# Editing a minibinder against a phage tail protein

A methionine on a β-strand of the phage tail protein, our target, sits at the centre of this site. In the starting model, a 65-residue minibinder pairs its first strand with that strand and lays a helix across the methionine's side chain. All structures and outcomes here come from computation, with no affinity ever measured.

Target: MAGYGALFTLENGNPFITPNSTPFCLYQKVTVNSVNTGGNYQGASVDIPIDASYPAIVFCKTSNAATVGATRVGNVIRVGSSSPRGDSHTLTAYVFAIFPQTLPAWGMAIWDENGKLVLTNESRVLSDLVTIGTPGNAGGINIDQTLSGSYAIVPTLLGSSLYQVFVQGQPVIINVTAYAGASFNGTTTRINAQGSQIGQGSPAGGTNTGIAITAINTAAYD

Starting binder: MKIKKAEPHGFGKGSTAEEMRKSFDLLLEQLKKVNPNITATLDIERDEDDPDYLSATITIEVDDN

In silico complex, binder last:
Amino acid sequence: MAGYGALFTLENGNPFITPNSTPFCLYQKVTVNSVNTGGNYQGASVDIPIDASYPAIVFCKTSNAATVGATRVGNVIRVGSSSPRGDSHTLTAYVFAIFPQTLPAWGMAIWDENGKLVLTNESRVLSDLVTIGTPGNAGGINIDQTLSGSYAIVPTLLGSSLYQVFVQGQPVIINVTAYAGASFNGTTTRINAQGSQIGQGSPAGGTNTGIAITAINTAAYD
Amino acid sequence: MKIKKAEPHGFGKGSTAEEMRKSFDLLLEQLKKVNPNITATLDIERDEDDPDYLSATITIEVDDN
Repeated sequence: MAGYGALFTLENGNPFITPNSTPFCLYQKVTVNSVNTGGNYQGASVDIPIDASYPAIVFCKTSNAATVGATRVGNVIRVGSSSPRGDSHTLTAYVFAIFPQTLPAWGMAIWDENGKLVLTNESRVLSDLVTIGTPGNAGGINIDQTLSGSYAIVPTLLGSSLYQVFVQGQPVIINVTAYAGASFNGTTTRINAQGSQIGQGSPAGGTNTGIAITAINTAAYD
Repeated sequence: MKIKKAEPHGFGKGSTAEEMRKSFDLLLEQLKKVNPNITATLDIERDEDDPDYLSATITIEVDDN
């Protein structure tokens, strides 16, 4: 009984050659709910197991305004969010990596010259990258854009704001660190700076990295 | 990425050409995200000796820059 399959040839018989890089593909998508983390804070946290040898990029969005962060600790990517206003929210993390793909039960598959499975019809290549904000004075903490559709951003330090308050008659400087956030309301995503705490008192300076924010449209991955 | 082989996987007796074409279209969508200059076609033939089996040929081209 003959099996089935495709002829795996180029028109001239030579191997197909593409640009040199292996693509990042969606490794895992996780959605978690925030909880009370003490005081007026609501935060979400998740640890995503991943082989330490896999290059990875993380994008995050929340359902309400919050800071987002991601860090790699050995074989784990730790993703978190925080609202200093006590706003309940979901955190959605999209982890893209360069990692061995898995054959579907049935479909189409591509192997590289070393016999490694690199792409299938179920693979989701990282695409639809956009840059938010203009580098320089208008960038960093000054970014505030609303986009139609669902977007997630690379967690990014944007700068800080300093505030002076008086405690028992003494001046005290409060440092509010600013991080990128992406809050999706079901139809639009607001990408702006999110503070590590609520700023109160008189402005007393700060820093602005002036960096732009990297984002993806999440439609291909939802 | 240097491609050595592209082929259908896991299709068997009773699989349809439409299933193969749908899977191919999804793969091509992802390939174009890697290199938008890729074009490819899928040609499907029924096995002359065993009509329960399909054979397919994938032709892939990349435009020269």

The methionine is target M108, and its strand runs from G107 to D112. Each step edits the parent sequence, meaning the best design so far, and edits carry forward only if they improve on it.

## 1. H9Q/N35W

Binder H9, in the first strand, touches target L103 and makes a backbone hydrogen bond with G107, while binder N35, in a loop, rests on target P19. Against the target, the H9Q/N35W variant is predicted to perform far worse than the parent sequence. It cannot be placed reliably, so there are no new contacts to show which edit is responsible.

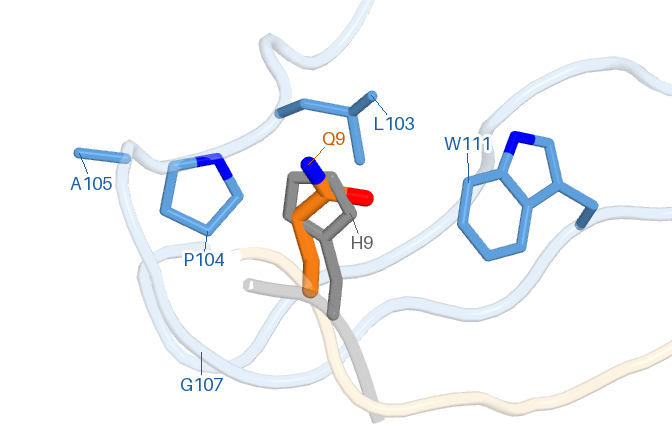
H9Q near target L103, P104 and G107, with the old side chain gray, the new one orange and target residues blue. Here and below, any dashes link polar atoms that lie close in one sampled model; only those that persist from model to model count as bonds in the text.

## 2. P8H/S23V

Binder P8, in the first strand, contacts target A6 and M108, and helix residue S23 meets target G107, M108 and N121. The variant's affinity is estimated to be lower than that of the parent sequence. H8 trades target A6 for F8, and V23 adds target W106. Extra bulk around the methionine may be unwelcome, though either edit could account for the loss.

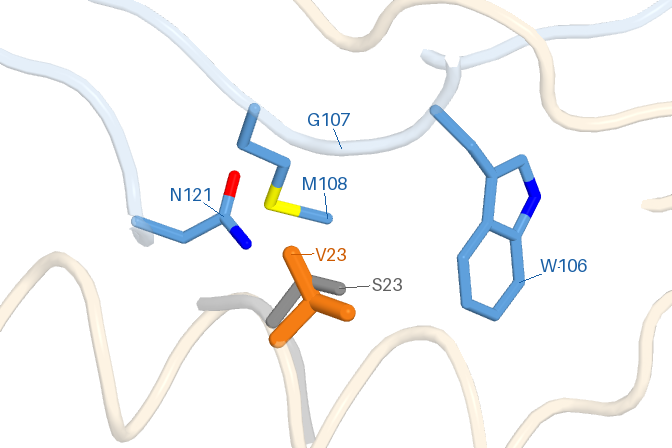
S23V with target W106, G107, M108 and N121.

## 3. E7D/L54K

Binder E7 pairs its backbone with target A109 and lies against W111; L54, in the binder's third strand, grazes target G5. Due to E7D/L54K, the modelled interaction is undermined. D7 keeps the backbone bond but loses the tryptophan, K54 brushes target Y4, and binder E61 picks up target E11. Aspartate is one methylene shorter than glutamate, so lost reach is a plausible cause, although K54 may contribute.

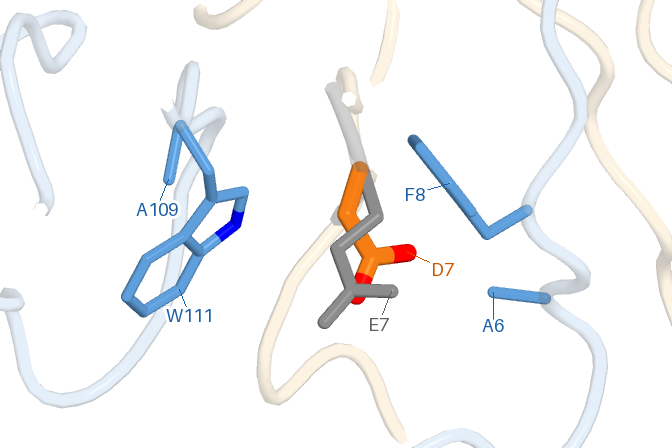
E7D with target A6, F8, A109 and W111.

## 4. G10A/Q30Y

Binder loop residue G10 lightly touches target A105 and W106. On the helix, Q30 contacts target S123 and R124 and hydrogen-bonds to the V125 backbone. The G10A/Q30Y variant is predicted to perform much worse than the parent sequence, and no dependable binding arrangement emerges. Tyrosine may fail to reproduce the glutamine's hydrogen bond, or alanine may restrict a loop that needs glycine's freedom.

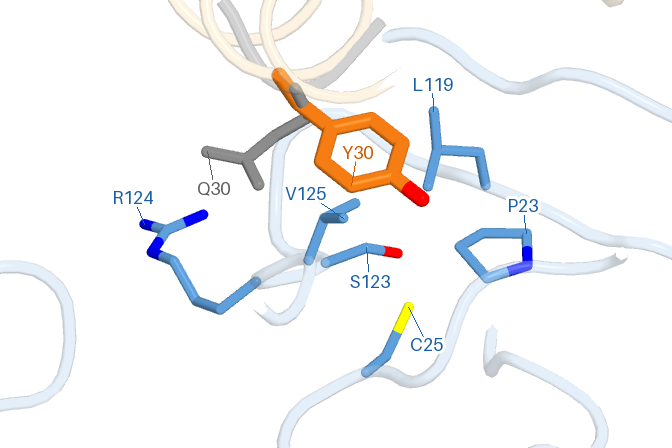
Q30Y, laid onto the earlier design's pose, with target S123, R124 and V125.

## 5. K4L/E61D

Binder K4, in the first strand, makes a backbone bond with target W111 and touches E113, whereas E61 in the binder's third strand has no stable partner. The variant's estimated affinity is close to that of the parent sequence, which stays in place. L4 retains the backbone bond and now touches target D112, and D61 remains free. Strand pairing may matter more than charge at position 4.

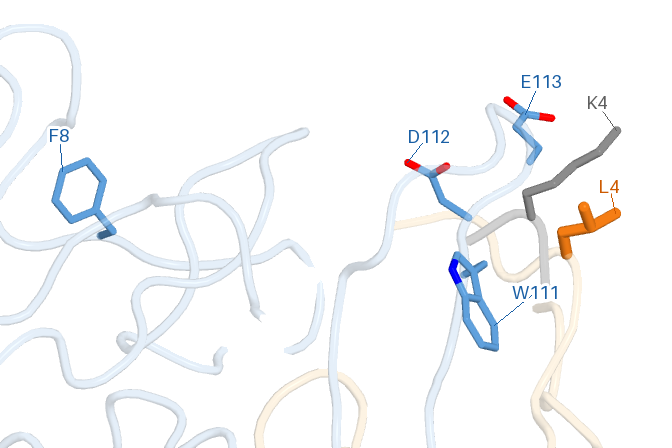
K4L with target W111, D112 and E113.

## 6. M1Y/F24I

Binder M1 forms backbone bonds with target loop residues P19, N20 and S21 and leans on V118. Helix residue F24 sits against target M108. Due to M1Y/F24I, the predicted interaction is severely undermined. The variant's position is too uncertain to read, so crowding at the terminus and poorer cover for the methionine are only guesses.

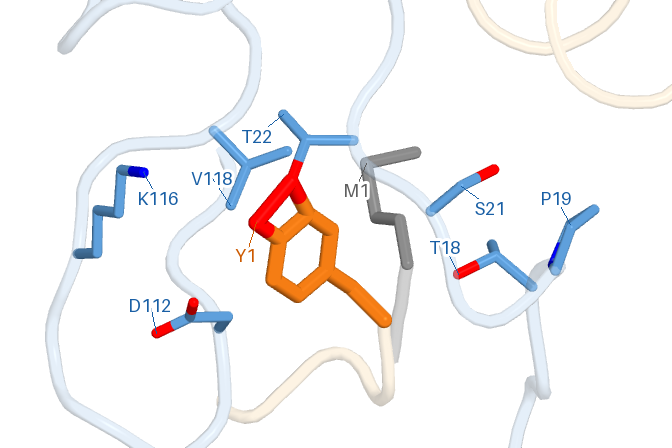
M1Y with target P19, S21 and V118.

## 7. M1L/F11Y

Binder M1, beside target P19 to S21 and V118, changes again, now with loop residue F11, which covers target W106, G107 and M108. Against the target, the M1L/F11Y variant is predicted to perform better, and it becomes the parent sequence.

L1 keeps its predecessor's contacts except the bond to target N20, and Y11 has the same partners as F11. The binder shifts, bringing its I58 onto target M108 and drawing its S23 away from target G107 and M108. That reseating may explain the gain, but neither edit can take the credit alone.

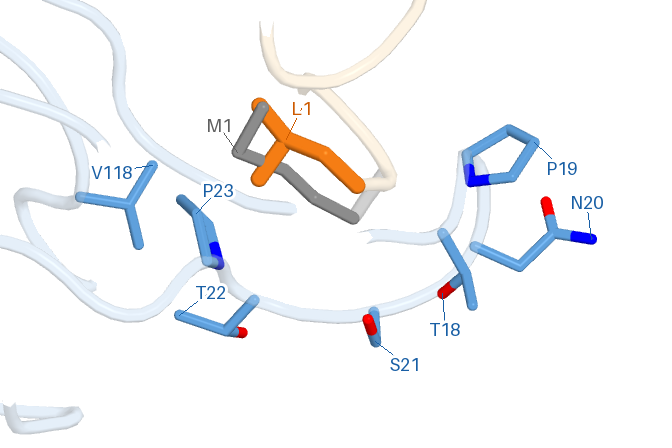
M1L with target P19, N20, S21 and V118.

## 8. E7R/L27F

Binder E7 meets target A109 and W111, while helix residue L27 nestles among target M108, I110, L119, T120 and N121. The variant's affinity is estimated to be far lower than that of the parent sequence. R7 keeps both partners, and F27 exchanges target L119 for A109. Nearby, binder M20 loses target M108 and binder L26 loses target N121. The ring may be wedging the helix away, although the charge reversal at position 7 could also hurt.

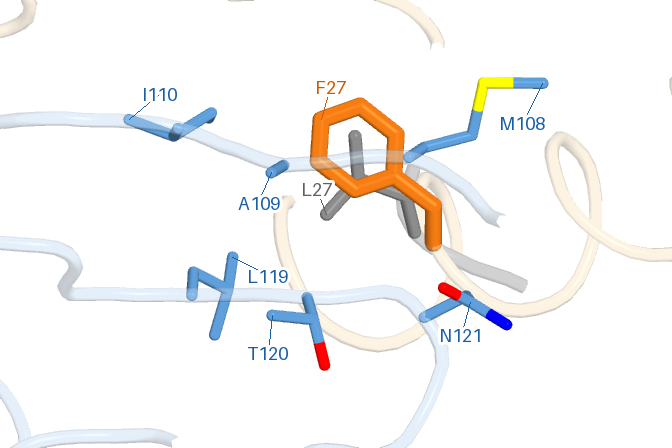
L27F with target M108, A109, I110, L119 and N121.

## 9. N35D/D43T

Binder N35 touches target P19, and D43, in the binder's second strand, makes no lasting contact. With N35D/D43T, the modelled interaction is essentially undisturbed, and neither edit is kept. D35 still meets the proline and T43 stays out of the interface, which suggests that these positions tolerate a change of charge.

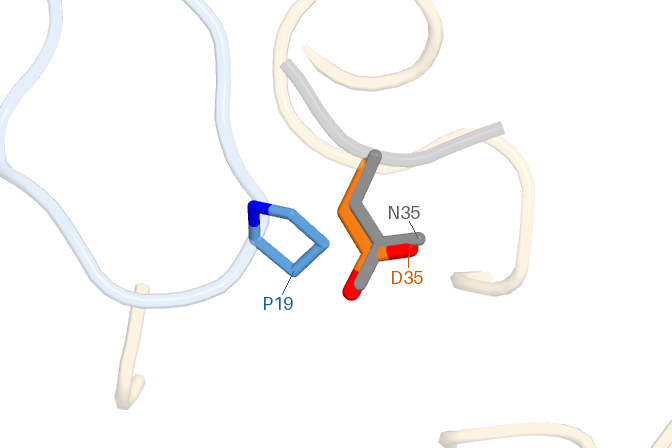
N35D beside target P19.

## 10. K32Q

Binder K32 lies on the helix without a consistent target partner. The K32Q variant is predicted to perform on par with the parent sequence and is not adopted. Q32 finds no partner either, so the lost charge probably matters little to the interface.

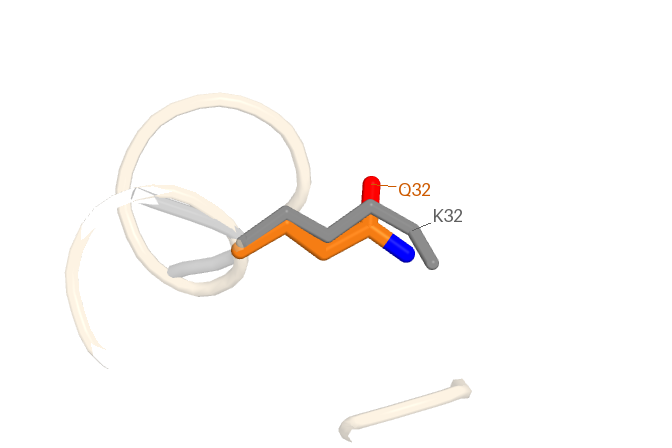
K32Q, with the old binder laid onto the new pose and no target residue near enough to draw.

## 11. K2L/I3L

In the binder's terminal loop, K2 lies against target E113 and bonds to its backbone, while I3 touches target I110. The variant's computed affinity falls far below that of the parent sequence. L2 adds target I17, and L3 adds target F16, including a backbone bond, and V118. However, the binder shifts and its L1 loses the backbone bond to target P19. The added contacts may come at the price of a better overall seating.

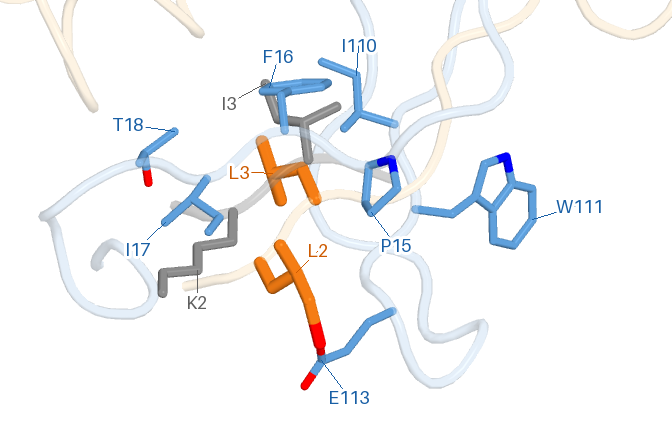
K2L/I3L, with the old binder laid onto the new pose, near target F16, I17, I110 and E113.

## 12. N35D

Binder N35, next to target P19, now changes alone. The predicted interaction is largely undisturbed by N35D, so the parent sequence stands. D35 only skims the proline, and together with step 9 this suggests a peripheral contact that either amide or carboxylate can serve.

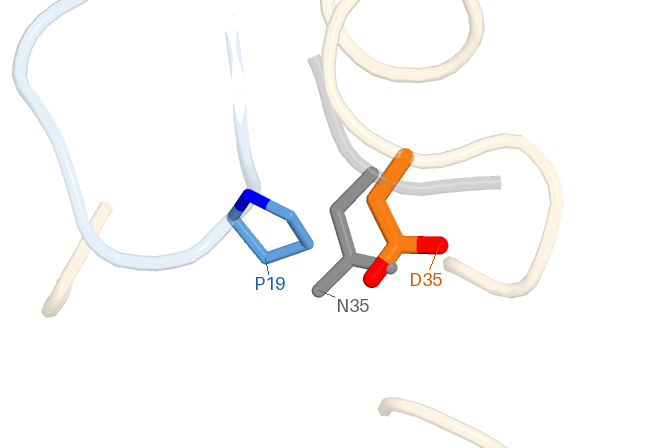
N35D with target P19.

## 13. S23Y

Binder S23, on the helix, touches only target N121 in the current parent sequence. Against the target, the S23Y variant is predicted to perform far worse. Y23 reaches target W106 and G107 as well, but binder Y11 loses target M108. The new ring seems to compete with Y11 for space, and this single edit supports the preference for a small residue suspected in step 2.

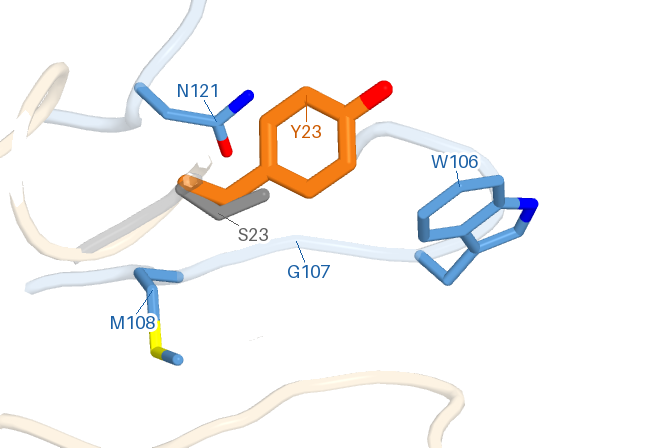
S23Y with target W106, G107, M108 and N121.

## 14. S23W/V34Y

Binder S23 contacts target N121, and V34, at the helix's end, sits against target P23 and V125. The variant's affinity is estimated to be much lower than that of the parent sequence. No trustworthy complex emerges. Tryptophan fits the pattern of excess bulk at position 23, so the effect of V34Y remains unknown.

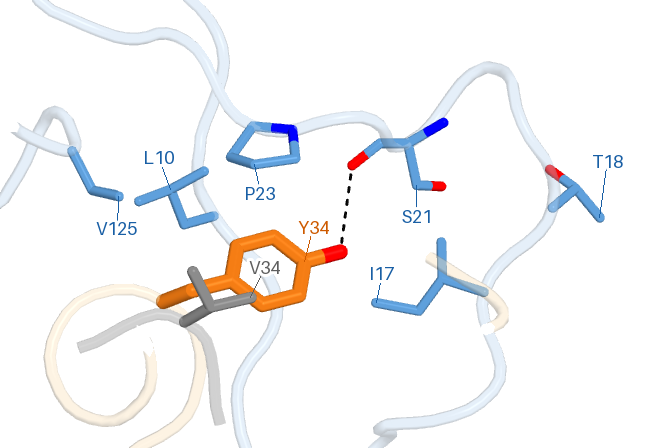
V34Y with target S21, P23 and V125.

## 15. I3Y/L31K

Binder I3 touches target I110, and helix residue L31 contacts target I110 and L119. Due to I3Y/L31K, the modelled interaction is badly undermined. The binder has no well-defined placement. Burying lysine against aliphatic side chains would probably be costly, but tyrosine could also disturb the terminal loop.

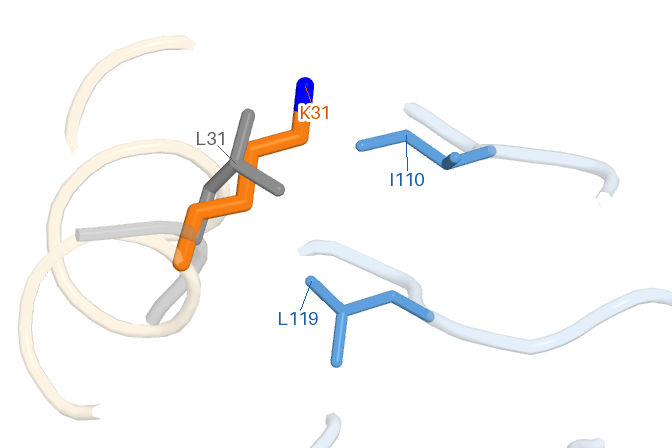
L31K, laid onto the earlier design's pose, with target I110 and L119.

## 16. L31A

Binder L31, against target I110 and L119, is trimmed to a methyl group. The L31A variant is predicted to perform better than the parent sequence and replaces it, carrying M1L/F11Y along. A31 scarcely reaches either target residue, yet binder L27 gains target A109 and binder I60 gains target I110. A smaller side chain probably lets its neighbours settle closer while, unlike lysine, keeping the patch nonpolar.

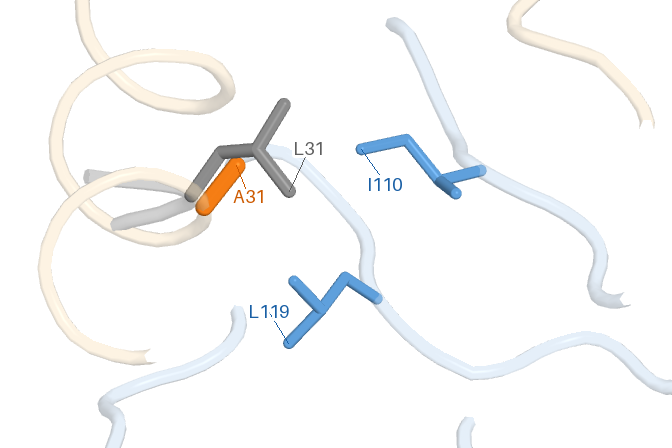
L31A with target I110 and L119.

## 17. K4L/L42S

Binder K4 pairs its backbone with target W111, and L42, in the binder's second strand, touches target M108. The variant's estimated affinity is far below that of the parent sequence. S42 leaves the methionine, and L4 touches target I110 but loses its backbone bond. Binder L1 also releases target P19 and V118, and binder K2 loses its bond to target E113. Since K4L is tolerated in step 5, suspicion falls on the polar serine, though the parent sequence differs and the edits may interact.

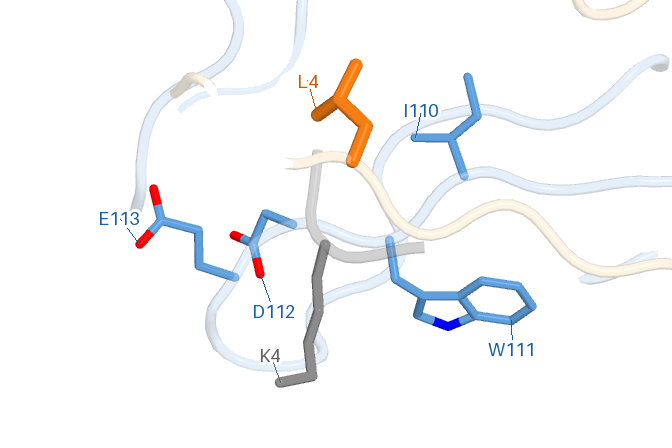
K4L with target I110, W111, D112 and E113.

## 18. K5H/F24W

Binder K5, in the first strand, lies along target W111 and bonds to its backbone, while helix residue F24 covers target M108. Due to K5H/F24W, the predicted interaction is greatly undermined. Both new residues keep these contacts and binder S23 gains target G107, but binder Y11 and I58 lose target M108, and binder I60 loses target I110. The larger indole may push its neighbours off the strand, although H5 cannot be excluded as a cause.

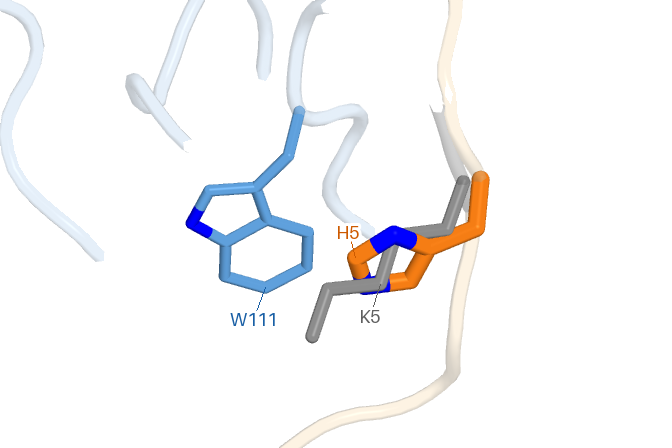
K5H beside target W111.

## The final design and what the target wants

The best design is that of step 16, carrying M1L/F11Y/L31A, and its predicted binding is far better than that of the starting binder. Its interface is modelled with confidence.

Final binder: LKIKKAEPHGYGKGSTAEEMRKSFDLLLEQAKKVNPNITATLDIERDEDDPDYLSATITIEVDDN

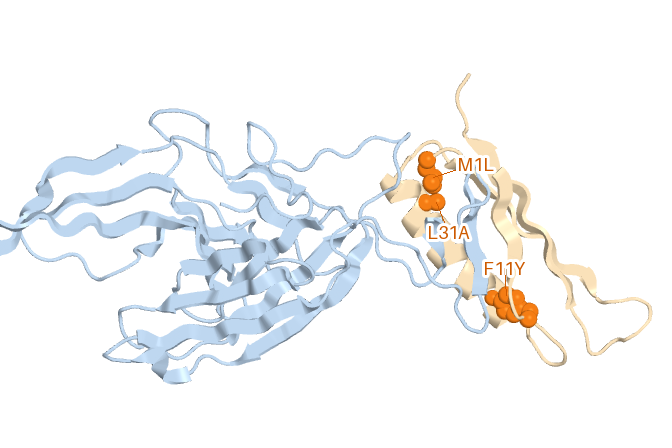
The final complex, with the target pale blue, the binder pale orange and the M1L/F11Y/L31A side chains as orange spheres.

The predictions favor a binder that pairs with the target's strand: binder K4 and K5 with target W111, binder E7 with target A109, and binder H9 with target G107. Backbone bonds from binder L1 and K2 to target P19 and E113 secure the terminus, and long side chains at binder positions 5 and 7 appear to suit the ring of target W111.

They also favor a closely fitted, largely hydrophobic shell. Binder P8, Y11, M20, F24, L27, L42 and I58 surround target M108, while binder I3, L27 and I60 cover target I110. Further along the helix, Q30 supplies a polar side chain for the backbone of target V125.

The clearest evidence, from single edits, favors small residues at binder positions 23 and 31, while positions 32 and 35 tolerate modest polar changes. Paired edits argue more tentatively against larger rings at 24 and 27, a charge at 31 or a polar residue at 42. Above all, the predictions favor avoiding bulk that gains local contacts while displacing neighbours from target M108 and I110.